# Nanobody design against an HPr-rel-A system PqqD family protein

The target was an HPr-rel-A system PqqD family protein from unclassified Elusimicrobiota.

Target sequence: MADIKHWNLSETGMAFDPQTGESFHLNPAAKAIIERLRRGLPDEQIAAEIAKQFRIDPDRALADVLVFKVEIDIIRSAA

Starting nanobody, numbered sequentially along the chain: QVQLQESGGGLVQAGGSLRLSCAASAALAIIREIGWYRQAPGKERAAAAAAYDDGSTNAADSVKGRFTISRDNAKNTVYLQMNSLKPEDTAVYYCAAELRLITGQTYWGQGTQVTVSS

The predicted pose of the binder on its target:
């Protein structure tokens, strides 16, 4: 995960990347995922906590964690 | 950044068919919505058809029954099959995509011209 530790996050899910000046919206699951990633939690623990918090299937929660990490890479990659 | 590359546009006679392609630089599995908008001369850009990550599709009323959207996940490509084309379908067709979890950003292709003559 590149520079998400430096992002400014609001309680409403708005994120600002000071390196690029870009703003993004994180849906509630994405917000919960990034908060735990910044704490250094492993993917499977994040997925378990997300599944419990959002009352979703644990396999779907893990997929969302992995998709989020890919979406971060896409947003951060330059052309 | 999701890069989208359209192809398949051109000149066709009314009643004819074209198939547009949109190749994405990211796996379709991480894209919530990918599809086609079109902009006719002097008009605002309008949605034509979209495919979603749950397998569902949607199409504007003006093209239902004539346009079919499909996807090839292995090639990260979405297709728009356009049948029974009419002169009013003449437009620049843009591929557009939105991610699943990080929202608020629409990624656009450069567009491909479709011209339908009588």
């Amino acid at each position: 995960m590149a520079d998400i530790k430096h992002w400014n996050l609001s309680e409403t899910g708005m994120a600002f990347d000071p390196q690029t000046g870009e703003s993004f919206h994180l849906n509630p699951a994405a917000k919960a995922i990034i908060e735990r990633l910044r704490r250094g939690l492993p993917d499977e623990q994040i997925a378990a906590e997300i599944a419990k918090q959002f009352r979703i299937d644990p396999d779907r929660a893990l997929a969302d964690v992995l998709v989020f990490k890919v979406e971060i890479d896409i947003i951060r990659s330059a052309a | 950044q999701v890069q989208l590359q359209e192809s398949g546009g051109g000149l066709v006679q009314a009643g004819g068919s074209l198939r547009l392609s949109c190749a994405a630089s990211a796996a379709l599995a991480i894209i919530r919505e990918i599809g086609w908008y079109r902009q006719a001369p002097g008009k605002e850009r309008a949605a034509a058809a979209a495919a979603y990550d749950d397998g569902s599709t949607n199409a504007a009323d003006s093209v239902k029954g004539r346009f079919t959207i499909s996807r090839d996940n292995a090639k990260n490509t979405v297709y728009l099959q356009m049948n029974s084309l009419k002169p009013e379908d003449t437009a620049v067709y843009y591929c557009a995509a939105e991610l699943r979890l990080i929202t608020g950003q629409t990624y656009w292709g450069q567009g491909t011209q479709v011209t339908v003559s009588s």

All structures and effects on binding described here were computed, and none was measured.

## Step 1: A26Q

The predicted binding call for A26Q was a gain over the starting design. In the binder's CDR1, Ala26 had only grazed target Ile74, whereas the longer glutamine rested against it. Binder Ile30 lost its own contact with Ile74, but covering this hydrophobic helix residue from position 26 apparently made up for that. A26Q was carried forward.

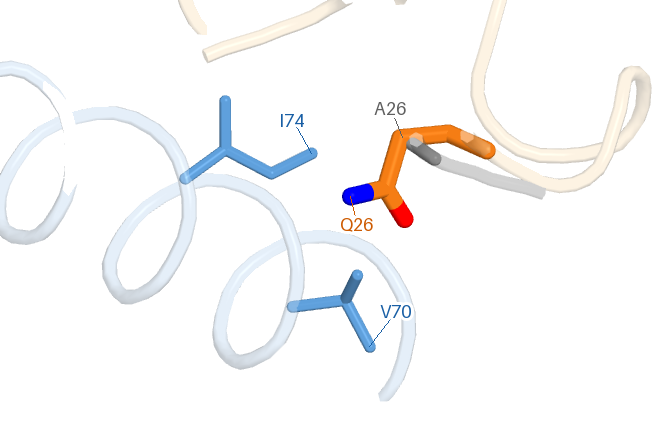
A26Q beside target Val70 and Ile74, with the old side chain in gray, the new one in orange and target residues in blue. Here and below, any dashes link polar atoms that lie close in one sampled model; the text goes by what most predictions agree on, which may be fewer bonds.

## Step 2: L101M

Introducing L101M improved predicted binding. In CDR3, Leu101 had lain against target Asp64, Val67, Phe68 and Glu71, with its backbone hydrogen-bonded to Asn27 and Glu71. Methionine preserved all of this and also reached target Ala29 and Ala30. Its longer, unbranched chain probably filled the largely hydrophobic space between the helices more fully. L101M was kept.

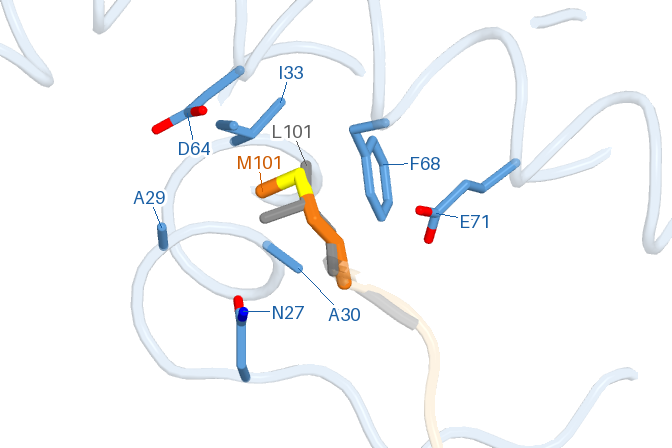
L101M among target Asn27, Ala29, Ala30, Ile33, Asp64, Phe68 and Glu71.

## Step 3: I30W/I102V/T103I/Y107N

I30W/I102V/T103I/Y107N seemed to diminish predicted affinity sharply, and the variant could not be placed reliably on the target. Binder Ile30 had touched target Val67 and Val70, Ile102 had occupied a hydrophobic pocket, Thr103 had hydrogen-bonded to His25, and Tyr107 had brushed Ile74 and Ile75. Added bulk at 30, a shorter chain at 102 or the missing hydroxyl at 103 could each have mattered, but their effects could not be separated. The set was dropped.

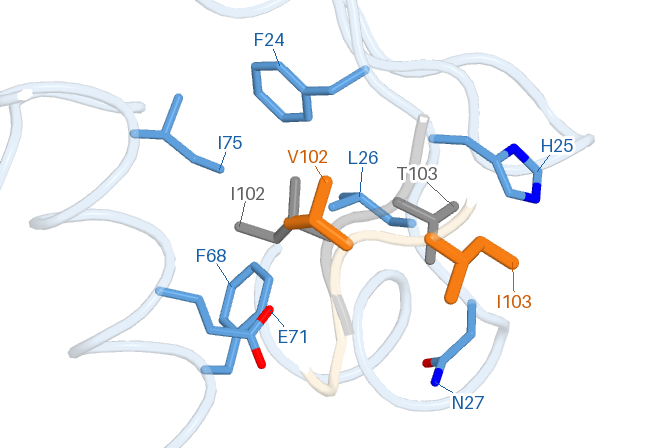
I102V and T103I with target Phe24, His25, Leu26, Asn27, Phe68, Glu71 and Ile75.

## Step 4: R100Q

Modelled with the target, the R100Q variant was a weaker binder than the best design so far. Arg100 in CDR3 had formed a salt bridge with target Asp64 and leaned on Val67. The shorter, neutral glutamine did neither, retaining only the backbone hydrogen bond to Glu71. Losing these contacts with nothing in return likely explained the decline, and arginine stayed.

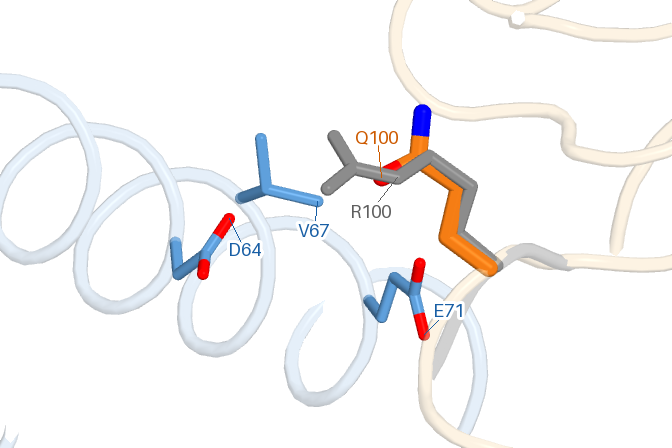
R100Q near target Asp64, Val67 and Glu71.

## Step 5: I30L

For I30L, the computed call was essentially no change in binding. Leucine covered target Val67 and Val70 as isoleucine had, and binder Leu99 picked up a contact with Ile74. This hydrophobic patch appeared to accept either isomer. The substitution was not adopted at this step.

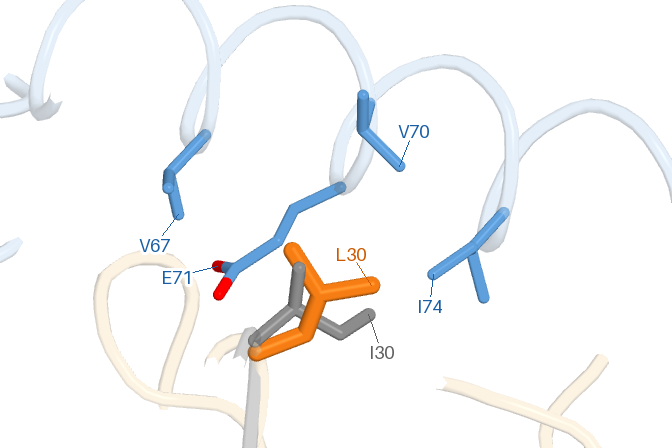
I30L facing target Val67, Val70, Glu71 and Ile74.

## Step 6: L99M

Introducing L99M brought no real shift in predicted binding. Leu99 in CDR3 had rested on target Glu71. Methionine extended to Ile74 and Ile75 as well, and binder Ile30 gained a contact with Glu71. The extra contacts did not translate into a benefit, so leucine remained.

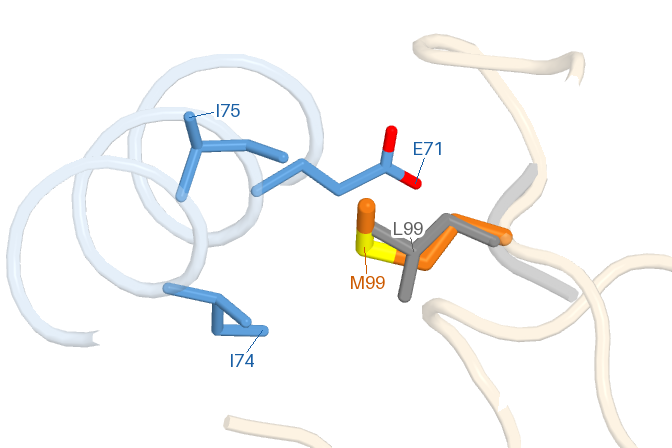
L99M alongside target Glu71, Ile74 and Ile75.

## Step 7: L99N

L99N seemed to reduce modelled affinity greatly. Asparagine still touched target Glu71, but the backbone hydrogen bond between binder Gln1 and target Ile74 disappeared. A polar amide was probably a poor substitute for leucine so close to the target's isoleucines, and may have shifted how the nanobody sat. It was rejected.

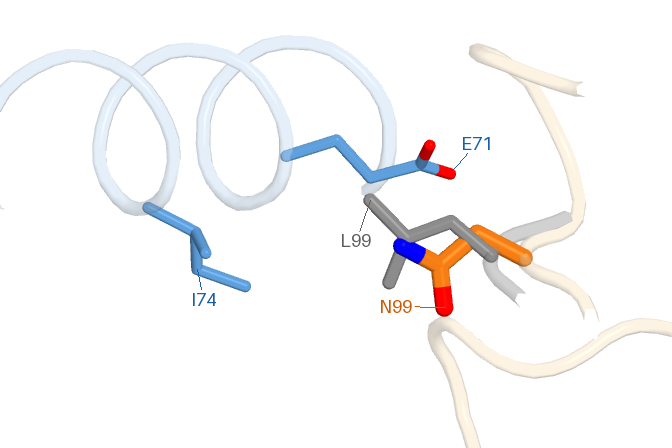
L99N next to target Glu71 and Ile74.

## Step 8: I102W

The I102W variant was predicted to be a far weaker binder, with no dependable bound arrangement. Binder Ile102 had nestled among target Phe24, Leu26, Phe68, Glu71, Ile72 and Ile75, while its backbone hydrogen-bonded to Glu71. This pocket between strand and helix was most likely too tight for an indole ring. Isoleucine was retained.

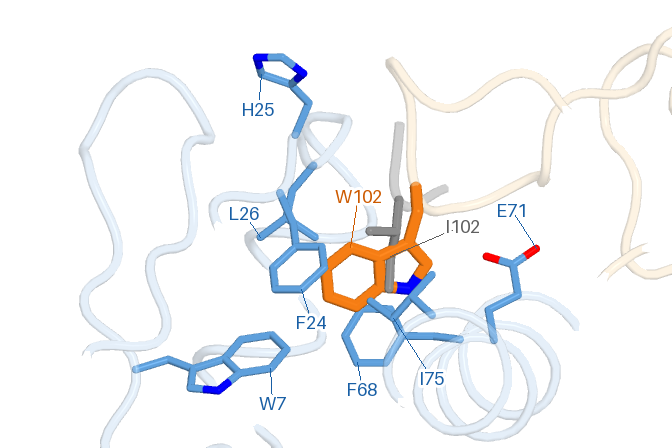
I102W with target Trp7, Phe24, His25, Leu26, Phe68, Glu71 and Ile75.

## Step 9: I30L/R100L/T103Y/Q105K

The predicted call for I30L/R100L/T103Y/Q105K was a gain in binding. In CDR3, Gln105 had made no stable contact, whereas Lys105 formed a salt bridge with target Glu22 and lay against Phe24. Tyr103 exchanged threonine's side-chain hydrogen bonds to target His25 for packing against His25 and Asn27, while preserving the backbone pairing with His25.

Leu30 still covered target Val67 and Val70. Leu100 gave up arginine's contacts with Asp64 and Val67 but held the backbone bond to Glu71. Elsewhere in the binder, Leu99 gained contacts with Ile74 and Ile75, and Met101 stopped packing against Glu71.

Since I30L alone had been neutral and replacing Arg100 with glutamine had hurt, the new contacts along the target's strand were a plausible source of the gain, though no single substitution could be credited. All four were carried forward.

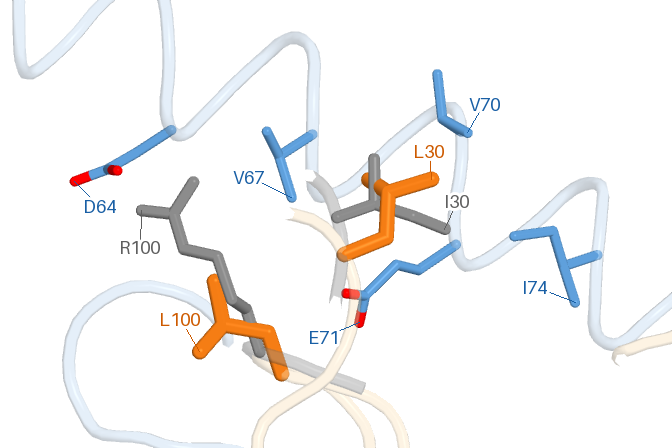
I30L and R100L with target Asp64, Val67, Val70, Glu71 and Ile74.

## Step 10: G104D

Introducing G104D caused a steep decline in predicted binding. Gly104 in CDR3 had only skimmed target His25. Aspartate hydrogen-bonded to it and pressed against it, but binder Lys105 lost its contact with Phe24. The loop may have needed glycine's backbone freedom, or the new negative charge may have been unwelcome near target Glu22. Glycine stayed.

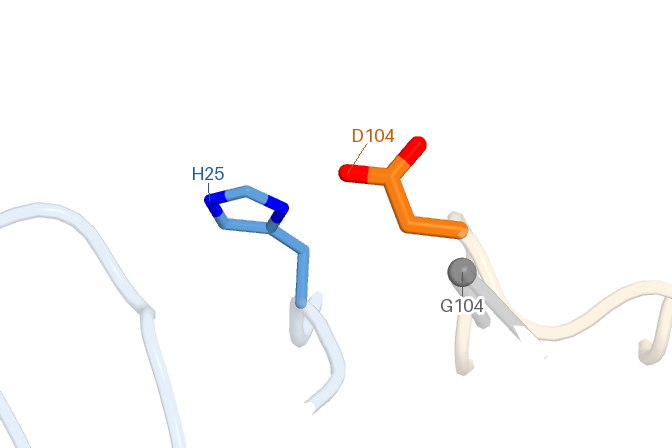
G104D beside target His25.

## Step 11: Y103L

Y103L seemed to lower predicted affinity. Like tyrosine, leucine touched target His25 and Asn27 and maintained the backbone bond to His25, but binder Lys105 again came away from Phe24. The broad aromatic ring perhaps covered the strand better and steadied the neighbouring part of the loop. Tyr103 was kept.

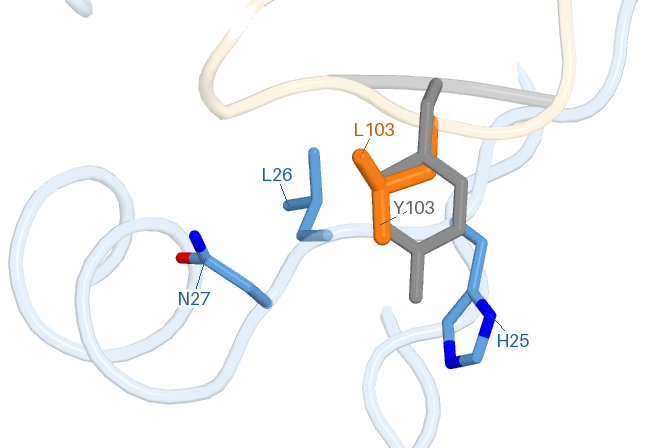
Y103L against target His25, Leu26 and Asn27.

## Step 12: M101R

In the modelling, the M101R variant was a much weaker binder and found no trustworthy position on the target. Binder Met101 had been surrounded by target Asn27, Ala29, Ala30, Asp64, Val67 and Phe68. Even with Asp64 nearby, burying a large charged group in this mostly nonpolar space was probably too costly. The substitution was discarded.

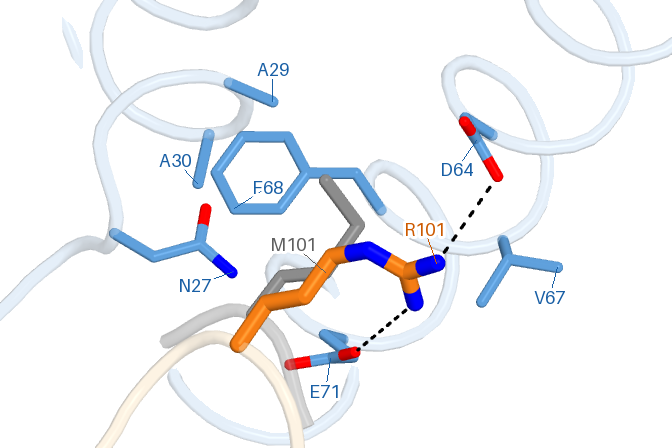
M101R with target Asn27, Ala29, Ala30, Asp64, Val67, Phe68 and Glu71.

## Step 13: L99Y

The computed binding call for L99Y was a heavy loss, and the geometry of the complex became uncertain. Binder Leu99 had been lying against target Glu71, Ile74 and Ile75. A site that had tolerated flexible methionine apparently could not accommodate a large, rigid ring. Leucine remained.

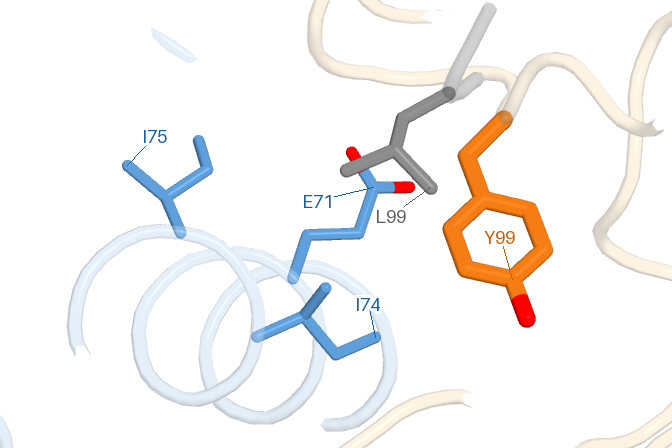
L99Y near target Glu71, Ile74 and Ile75.

## Step 14: L30Y/L99I/Y103R/G104T

Introducing L30Y/L99I/Y103R/G104T produced a large drop in predicted binding and left no credible docking arrangement. The set altered the binder both at the target helix bearing Val67, Val70 and Ile74 and at the strand around His25. Earlier replacements of Leu99, Tyr103 and Gly104 had proved costly, so several causes were possible. None of these substitutions was kept.

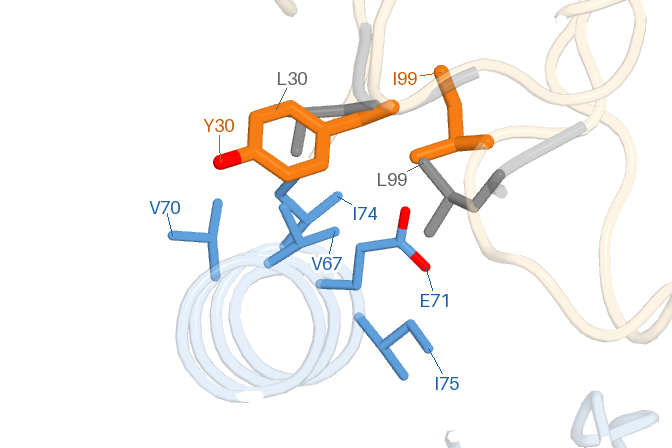
L30Y and L99I, laid onto the earlier design's pose, with target Val67, Val70, Glu71, Ile74 and Ile75.

## Step 15: Q26A/L30I/M101F/Y103T

Q26A/L30I/M101F/Y103T seemed to weaken modelled affinity severely. Three of these substitutions restored starting residues: Ala26 again hardly reached target Ile74, Ile30 spread onto Glu71 and Ile74, and Thr103 regained its hydrogen bonds to His25 in place of tyrosine's packing. Phe101 touched Glu71 but no longer packed against Asn27 or Ala29.

Binder Leu100 gained a backbone bond to target Asn27, while Leu99 lost Ile74 and Ile75, and Lys105 lost Phe24. Undoing earlier gains probably contributed, so phenylalanine could not be blamed alone. The set was rejected.

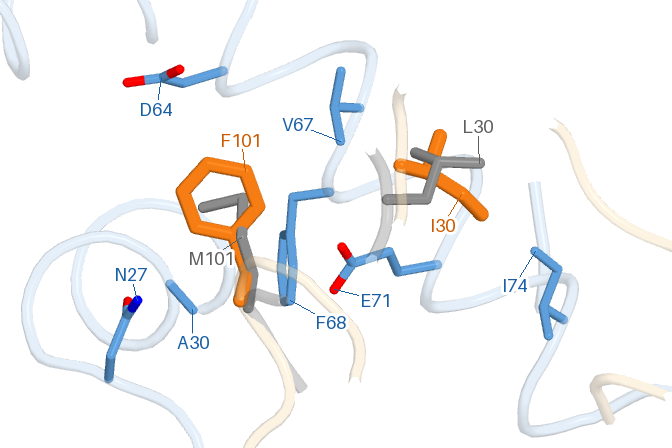
M101F and L30I with target Asn27, Ala30, Asp64, Val67, Phe68, Glu71 and Ile74.

## Step 16: L99I

The L99I variant was predicted to be a far weaker binder. Isoleucine still met target Glu71 and Ile75 but missed Ile74, and the backbone hydrogen bond from binder Ile102 to Glu71 was lost. Branching next to the backbone may have distorted CDR3, which would explain why methionine was tolerated while leucine's own isomer was not. The substitution was dropped.

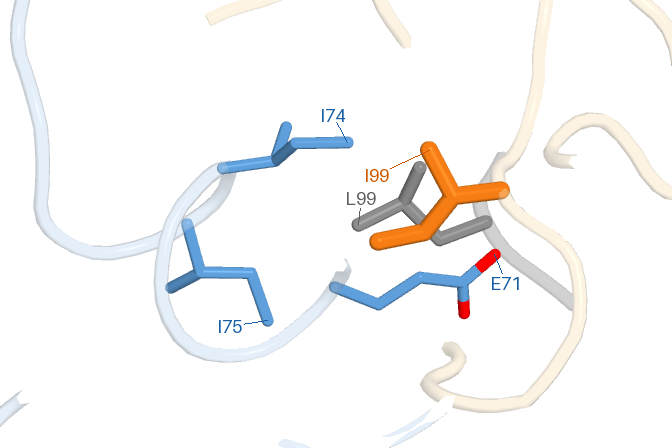
L99I alongside target Glu71, Ile74 and Ile75.

## Final design

The best design overall came from step 9 and carried A26Q/I30L/R100L/L101M/T103Y/Q105K. It was predicted to bind far better than the starting nanobody, with a confidently modelled interface.

Final sequence: QVQLQESGGGLVQAGGSLRLSCAASQALALIREIGWYRQAPGKERAAAAAAYDDGSTNAADSVKGRFTISRDNAKNTVYLQMNSLKPEDTAVYYCAAELLMIYGKTYWGQGTQVTVSS

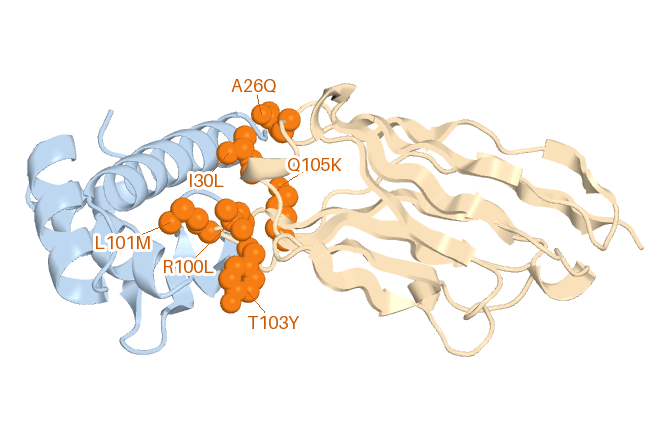
The whole final complex, with the target in pale blue, the binder in pale orange and side chains that differ from the start as orange spheres.

## What the predictions favored against this target

CDR3 carried most of the interface, with backbone hydrogen bonds to target His25, Asn27 and Glu71. The predictions favored hydrophobic side chains of the right shape at its core: isoleucine at binder position 102 for the pocket around target Phe24, Leu26 and Phe68, methionine at 101 to reach Ala29 and Ala30, and leucine or methionine at 99 beside Ile74 and Ile75.

Along the target's strand, they favored tyrosine over leucine at binder position 103 and glycine at 104. Lys105 paired with target Glu22, although it was never tested alone. Arginine outperformed glutamine at 100, but its salt bridge to Asp64 could be given up within a favorable combination.

On the target's helix, glutamine at binder position 26 covered Ile74, and leucine or isoleucine at 30 suited Val67 and Val70. Framework Gln1 added hydrogen bonds to Ile74 and Ser77 and a contact with Ala78.

The predictions argued against tryptophan at binder position 102, arginine at 101, aspartate at 104, and polar, aromatic or β-branched residues at 99. Aromatic residues at 30 appeared only in unfavorable combinations, so their own effect remained unresolved.